The target is the bacterial RNA-binding protein JIR001_01680, or possibly one domain of it: MLYEKVKQATNMVIGTKQTKKAIEQGKAQEVIVAKDADDKVTAPIISMCRDRGIAVVHVDSMRELGKACGIEVGAAAVAILK

The site centres on a loop, G70 to A76, where hydrophobic I71 and V73 flank acidic E72. Around it lie a strand (M12 to I14), helical M62 and R63, and loop residues D36 and D38.

The starting binder is an antibody Fv: VH: QVQLQESGPGLVKPSETLSLTCTVSGFSASSSSIHWVRQAPGKGLEWLGVIYKNGYINYNTPFTSRLTISVDTSKNQFSLKLSSVTAADTAVYYCARTLDWVFDHWGQGTLVTVSS VL: EIVLTQSPDFQSVTPKEKVTITCRASQSIQDFLHWYQQKPDQSPKLLIKHANQLQSGIPSRFSGSGSGTDFTLTINSLEAEDAATYYCQQMYQVPLTFGQGTKLEIK

Modelled complex:
Amino acid sequence: MLYEKVKQATNMVIGTKQTKKAIEQGKAQEVIVAKDADDKVTAPIISMCRDRGIAVVHVDSMRELGKACGIEVGAAAVAILK
Amino acid sequence: QVQLQESGPGLVKPSETLSLTCTVSGFSASSSSIHWVRQAPGKGLEWLGVIYKNGYINYNTPFTSRLTISVDTSKNQFSLKLSSVTAADTAVYYCARTLDWVFDHWGQGTLVTVSS
Amino acid sequence: EIVLTQSPDFQSVTPKEKVTITCRASQSIQDFLHWYQQKPDQSPKLLIKHANQLQSGIPSRFSGSGSGTDFTLTINSLEAEDAATYYCQQMYQVPLTFGQGTKLEIK
């Protein structure tokens, strides 16, 4: 369930900067955040989502989240787009 | 054997578009992520962007408005275009392959000089 | 953006001596830290992957250590052929970043 949403998503952005941008632009349907990512990176994203009523899903691993996205870079956050 | 080879014009005029290709062999362009990195003469390495094997693209922030990365899988070629160049864009340009979350192979690099 | 700060910027070294180069990340990057060697007019070459894993074909005098924010590259007994510039690089998240480089020269 957790990583399957990412693997099945056809419209998403990958990375903290692109995730924040999607949230600010009102384009984010759901945001996935890795628990092992640095709090300095994830806390602002979680706060932005809470303020806007955007669902946040927490997953355990940056490495596995990156892998699920089809990339070979760690992913701290991903946004599934509307 | 895995090889990457950058090619393109060595000289580009200011305000024009720098256009490079990275031709790969020994693996399919559809099976790996390719990154672009540059190095100004006597300076350090600067990451420009990536096209992942799933087709998603990330650009480094300063280049978001000027940089286009693409792939033609039928030709095993990756392309980079950098618009509105200035002397600050003079550098050796590399393409690099990711395997196992590291850059395991780099091209030889191609020098692009931006000058009138 | 994750800043990688290497130390020293430059070092002139006598052969057979031990050399230590450090890389400090501005935030935790776990073990997503790699080291490259670049000789003049050459492409970078992978030395150490994932902080401490020696790449195939690299001499055992090279080693890496660290995790989180503080990383070290060690050359245990410097050879003349090790004169080069060394870069650390993080693969933790985009934008990918390199340290500013450490240039080693032979005395």

Numbering is sequential along each chain. Binder residues are marked VH or VL, and unmarked residues are the target's. All structures and effects on binding here come from computational prediction, not from experiment.

## Trial 1: Three aromatic rings

VH Y52, VL F32 and VL Y92 rest against I71, R63 and M62 respectively, and the last also hydrogen-bonds to the D38 and G74 backbones. What do VH Y52M, VL F32H and VL Y92H do?

Predicted binding is reduced. No reliable pose emerges, so the cause cannot be traced.

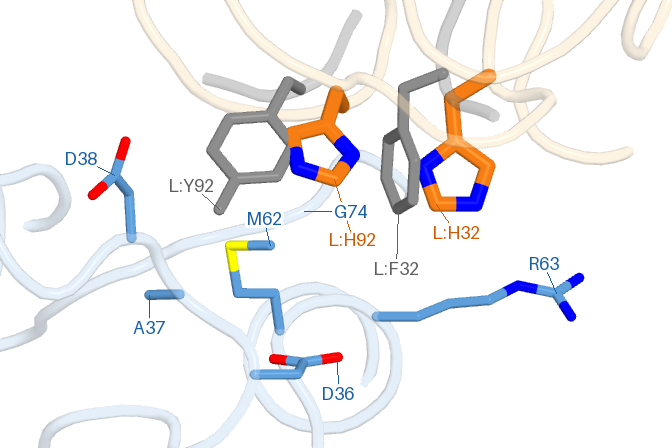
VL Y92H and VL F32H near M62, R63 and G74, with old side chains gray, new ones orange and target residues blue. The close-ups each come from a single predicted structure, whose polar contacts are dashed; a bond that most other predictions lack is treated as absent in the text.

## Trial 2: Moving charges

VH Y56 lies along V13 and I14, VL S28 grazes D38, and VL D31 forms a salt bridge with R63. How do VH Y56R, VL S28G and VL D31I fare?

The variant underperforms in silico and cannot be placed confidently. Losing the strand packing or the salt bridge could be responsible.

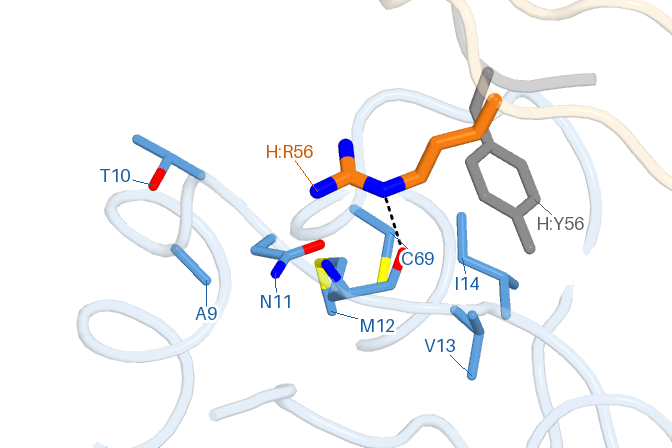
VH Y56R beside M12, V13 and I14.

## Trial 3: Opposite E72 and R63

What follows from VH K53L and VL F32H, where the lysine pairs with E72 and the phenylalanine leans on R63?

Predicted affinity is lower, and the pose is uncertain. Leucine cannot form a salt bridge, though either edit may be at fault.

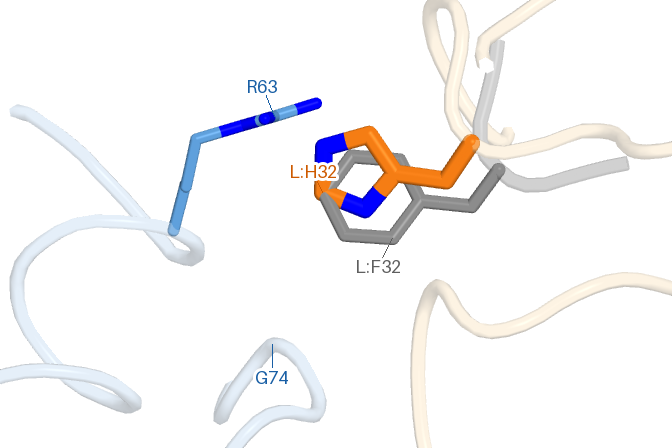
VL F32H near R63 and G74.

## Trial 4: Amides for tyrosines

VH Y52 covers I71, VL Y92 meets D38, M62 and G74, and VL V94 brushes V73. What happens with VH Y52N, VL Y92Q and VL V94G?

Predicted binding is much weaker. With no dependable pose, lost hydrophobic surface is only a possible explanation.

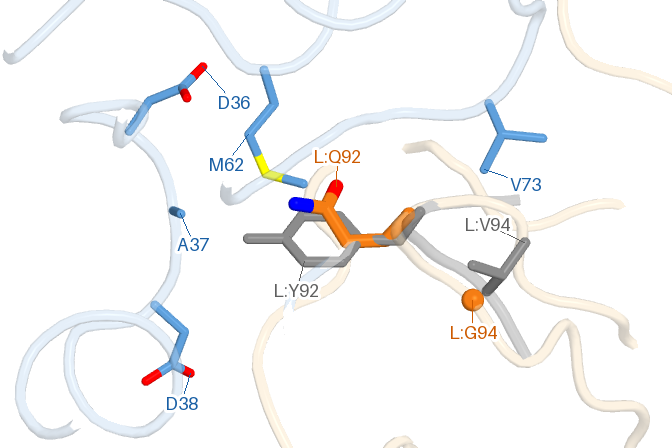
VL Y92Q and VL V94G near M62 and V73, laid onto the earlier design's pose.

## Trial 5: Three polar contacts

VH K53 pairs with E72, VH Y56 bonds to the I14 backbone, and VL Q30 bonds to D36. Where do VH K53Q, VH Y56I and VL Q30H lead?

Together they are predicted to be harmful. The pose is unresolved, and disturbing any of these contacts might matter.

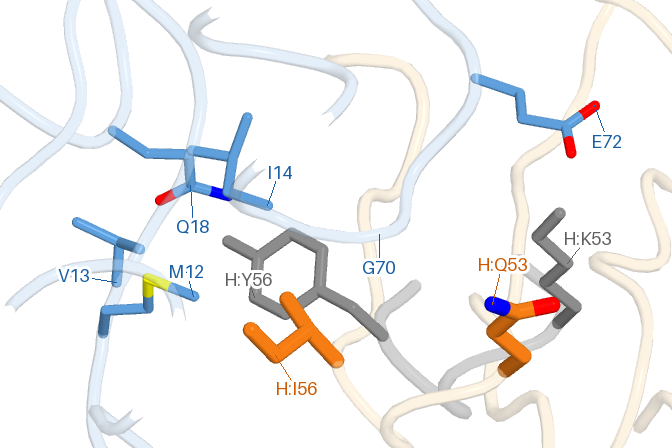
VH Y56I and VH K53Q near V13, I14 and E72.

## Trial 6: Asparagine alone

What does VH Y52N do by itself, replacing the CDR-H2 ring that sits on I71?

It lowers predicted affinity and leaves no trustworthy pose. Asparagine probably covers I71 less well in this setting.

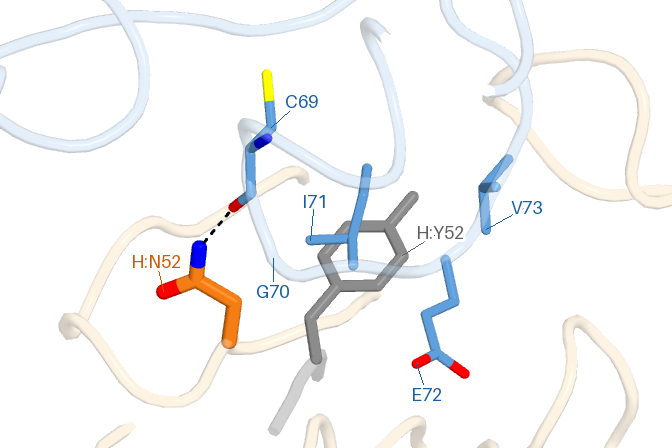
VH Y52N beside G70, I71 and E72.

## Trial 7: Redistributing bulk

VH W101 in CDR-H3 spans R63, G66, K67, E72 and V73. What if VH W101L joins VH Y52D, opposite I71, and VL Y92W, opposite M62?

Predicted binding is essentially unchanged, and the template stays. VH L101 keeps most contacts and bonds to the E72 backbone, VH D52 touches G70 and I71, and VL W92 holds M62 and G74 but releases D38. New contacts with I71 from VH S33 and VH V50 may compensate for the smaller side chains.

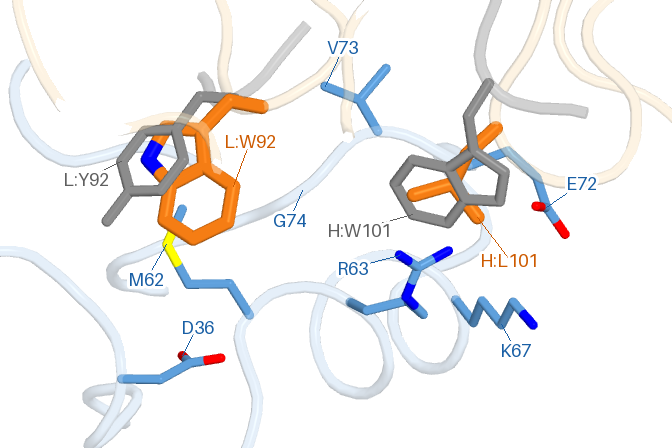
VH W101L and VL Y92W among M62, R63, E72 and V73.

## Trial 8: Similar sizes

VH N54 bonds to the C69 backbone and touches G70, while VH L99 skims E72. How much do VH N54D and VH L99I matter?

Predicted binding is sharply reduced, with no credible pose. Aspartate lacks asparagine's hydrogen-bond donor and adds charge near an acidic loop residue, a plausible but unisolated cause.

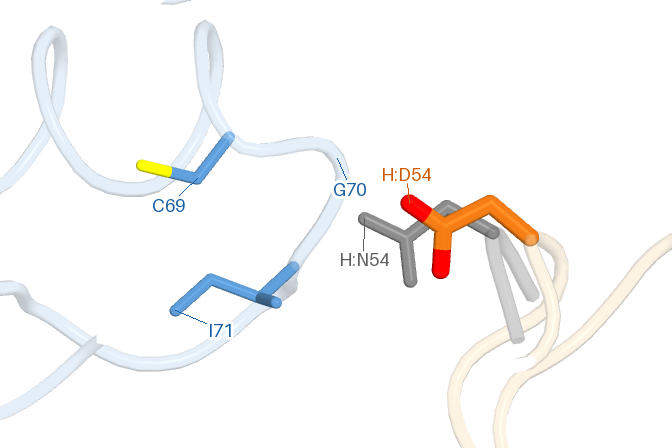
VH N54D near C69 and G70, laid onto the earlier design's pose.

## Trial 9: An acid in CDR-H3

And VH L99E alone, where leucine only skims E72?

It is predicted to be harmless, but is not kept. Glutamate also hardly reaches E72, which probably limits repulsion.

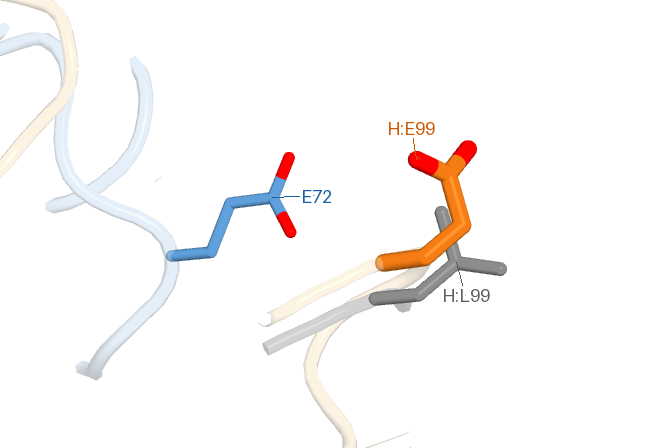
VH L99E and the target's E72.

## Trial 10: The CDR1 loops

VH A29 and VL I29 have no steady target contact, whereas VL Q30 hydrogen-bonds to D36. What comes of VH A29V, VL I29V and VL Q30M?

Predicted binding is weaker and the placement unclear. Methionine cannot replace those hydrogen bonds, and the valines might alter loop shape.

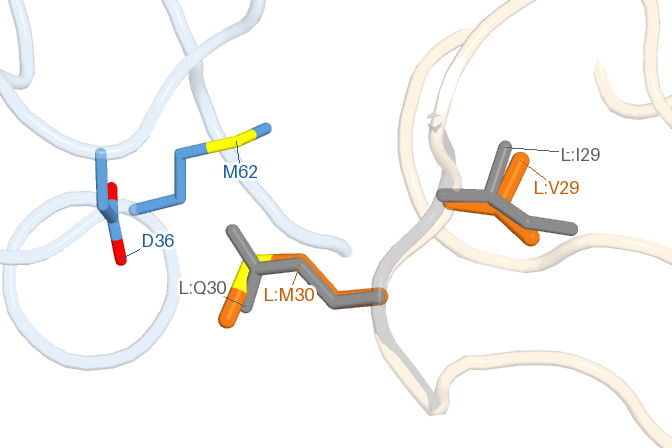
VL Q30M and VL I29V near D36 and M62, laid onto the earlier design's pose.

## Trial 11: Leucine and methionine

VL F32 leans on R63, and VL Q93 scarcely reaches V41, V73 and G74. What do VL F32L and VL Q93M bring?

Predicted binding is improved, and this becomes the template. VL L32 retains R63, while VL M93 settles against M62, suggesting useful hydrophobic packing, although neither edit is tested alone. Across the interface, VH Y56 trades its V13 contact and I14 bond for M12, while VH I57 and VH N58 gain hydrogen bonds.

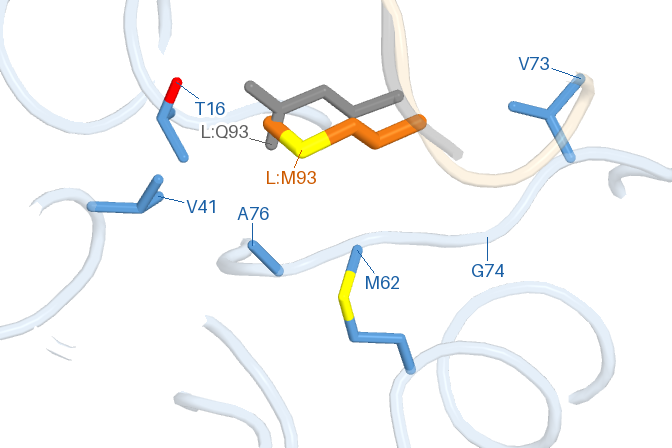
VL Q93M among V41, M62 and A76.

## Trial 12: Glycine alone

VL V94 only brushes G15, V73 and G74. Does VL V94G make a difference?

It underperforms the template in silico. Glycine still grazes V73, but the new hydrogen bonds from VH I57 and VH N58 vanish as VH Y56 regains its own. Valine may help seat this particular template.

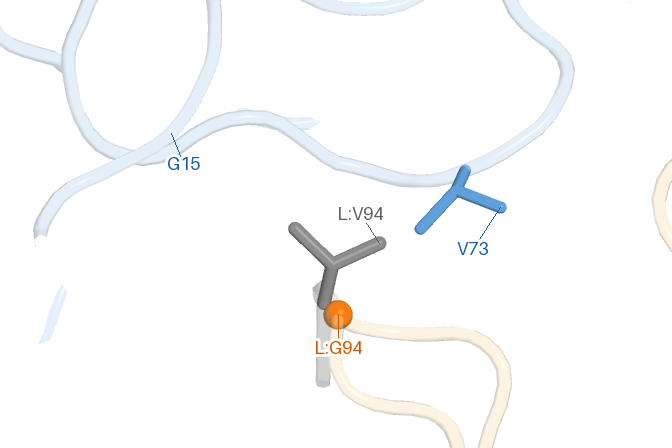
VL V94G near G15 and V73.

## Trial 13: Trimming CDR-L3

VL Y92 now contacts M62 and the D36 and G74 backbones, and VL L96 presses on V73. What if VL Y92Q and VL L96V accompany that same VL V94G?

Predicted affinity is higher, and all three enter the template. VL Q92 keeps M62 and the G74 bond, while VL G94 and VL V96 touch V73 only lightly. VH Y52 reaches V73 and VH Y56 returns to V13 and the I14 backbone, though VH K53 loses its salt bridge. Since glycine alone hurts, its companions probably let the slimmer loop settle differently.

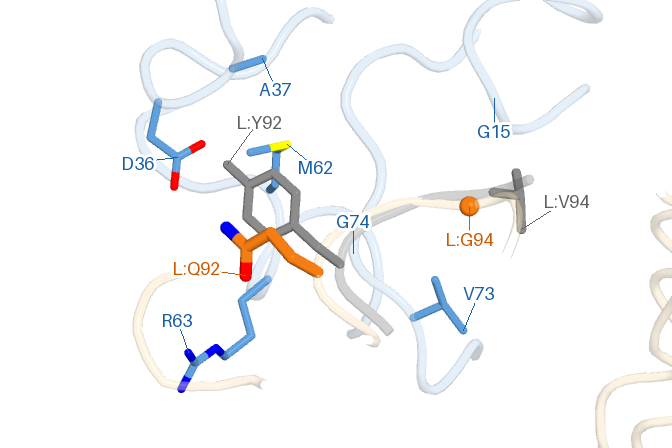
VL Y92Q and VL V94G near M62, V73 and G74.

## Trial 14: Two CDR-H2 tyrosines

VH Y52 covers I71 and V73, and VH Y56 holds V13 and I14. How does the template respond to VH Y52R with VH Y56G?

Predicted binding is far weaker. VH R52 contacts C69 through I71, and VH G56 has no steady partner. The bonds from VH N54 to C69 and VL Q92 to G74 disappear, suggesting a disturbed grip on the target loop.

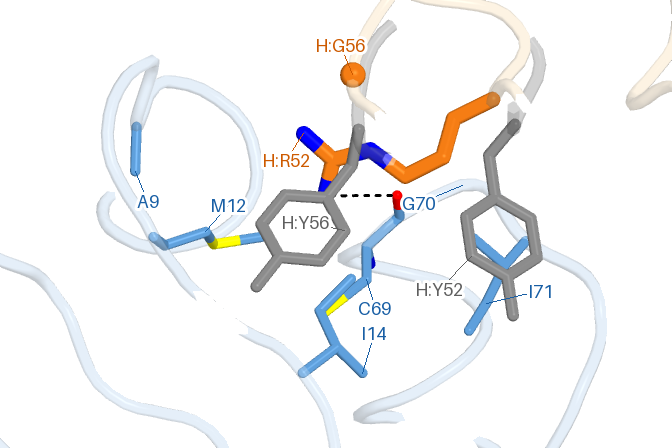
VH Y52R and VH Y56G near I14, C69 and I71, with the old binder laid onto the new pose.

## Trial 15: Arginine with phenylalanine

What if VH Y52R, replacing the ring on I71 and V73, comes instead with VH L99F, at the fringe of E72?

Predicted affinity is again much lower. VH R52 rests only on G70, VH F99 remains peripheral, and the same two hydrogen bonds break. The repetition suggests that the long, charged arginine fits poorly, though it is never tested alone.

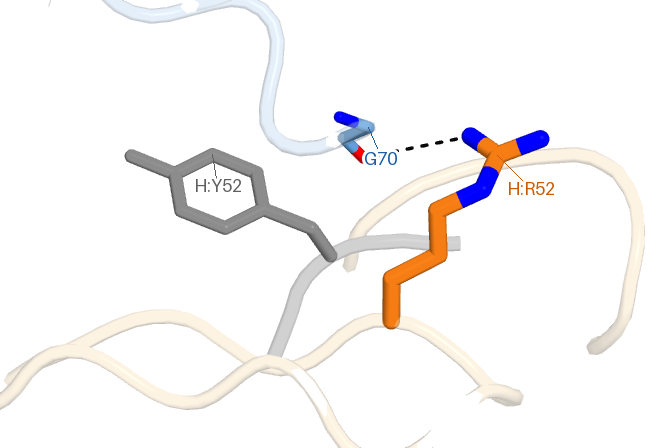
VH Y52R beside G70, with the old binder laid onto the new pose.

## Trial 16: Histidine in CDR-H2

How does VH Y52H compare with the tyrosine on I71 and V73?

It outperforms the template in silico by a wide margin and replaces it. Histidine keeps I71 and gives up V73, while VH K53 gains packing against E72 and VH N58 bonds to the I14 backbone. A compact ring may cover I71 while letting its neighbours approach.

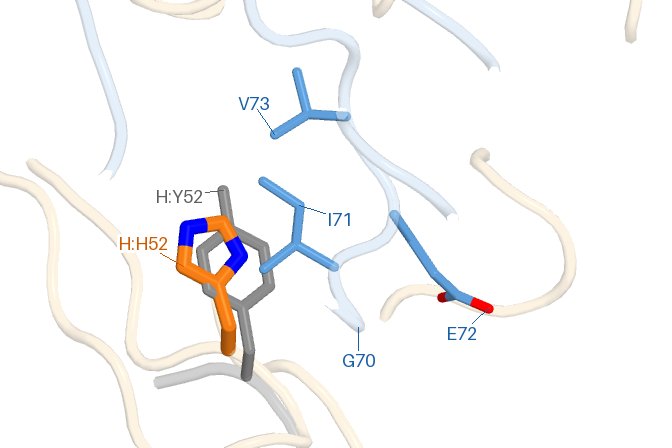
VH Y52H beside I71, E72 and V73.

## What the target wants

The best design carries VH Y52H and VL F32L, Y92Q, Q93M, V94G and L96V. Its predicted binding is much stronger than the starting design's, with a confidently modelled interface.

Its sequence: VH: QVQLQESGPGLVKPSETLSLTCTVSGFSASSSSIHWVRQAPGKGLEWLGVIHKNGYINYNTPFTSRLTISVDTSKNQFSLKLSSVTAADTAVYYCARTLDWVFDHWGQGTLVTVSS VL: EIVLTQSPDFQSVTPKEKVTITCRASQSIQDLLHWYQQKPDQSPKLLIKHANQLQSGIPSRFSGSGSGTDFTLTINSLEAEDAATYYCQQMQMGPVTFGQGTKLEIK

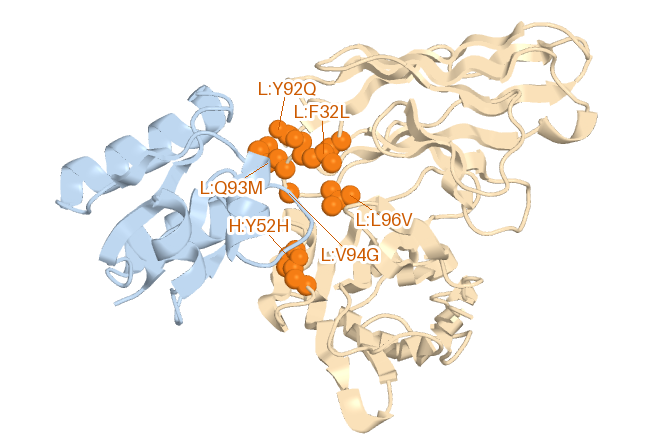
The final complex, with the target pale blue, the binder pale orange and changed side chains as orange spheres.

The predictions favor holding the target loop from both chains. From VH, that means a compact histidine at 52 against I71, lysine at 53 pairing with E72, and asparagine at 54 bonding to the C69 backbone. VH Y56 and VH N58 secure the neighbouring strand, and VH W101 lays a broad hydrophobic surface between R63 and V73, although leucine is tolerated there in one combination.

From VL, they favor backbone bonds from 91 and 92 to G74, methionine at 93 against V41, M62 and A76, and glutamine, aspartate and leucine at 30 to 32 around D36 and R63.

They disfavor arginine or asparagine at VH 52 and glycine introduced alone at VL 94. Aspartate at VH 54 and replacements for VH K53, VH Y56 or VL Q30 also look best avoided, though that evidence, like the arginine's, comes only from combined edits.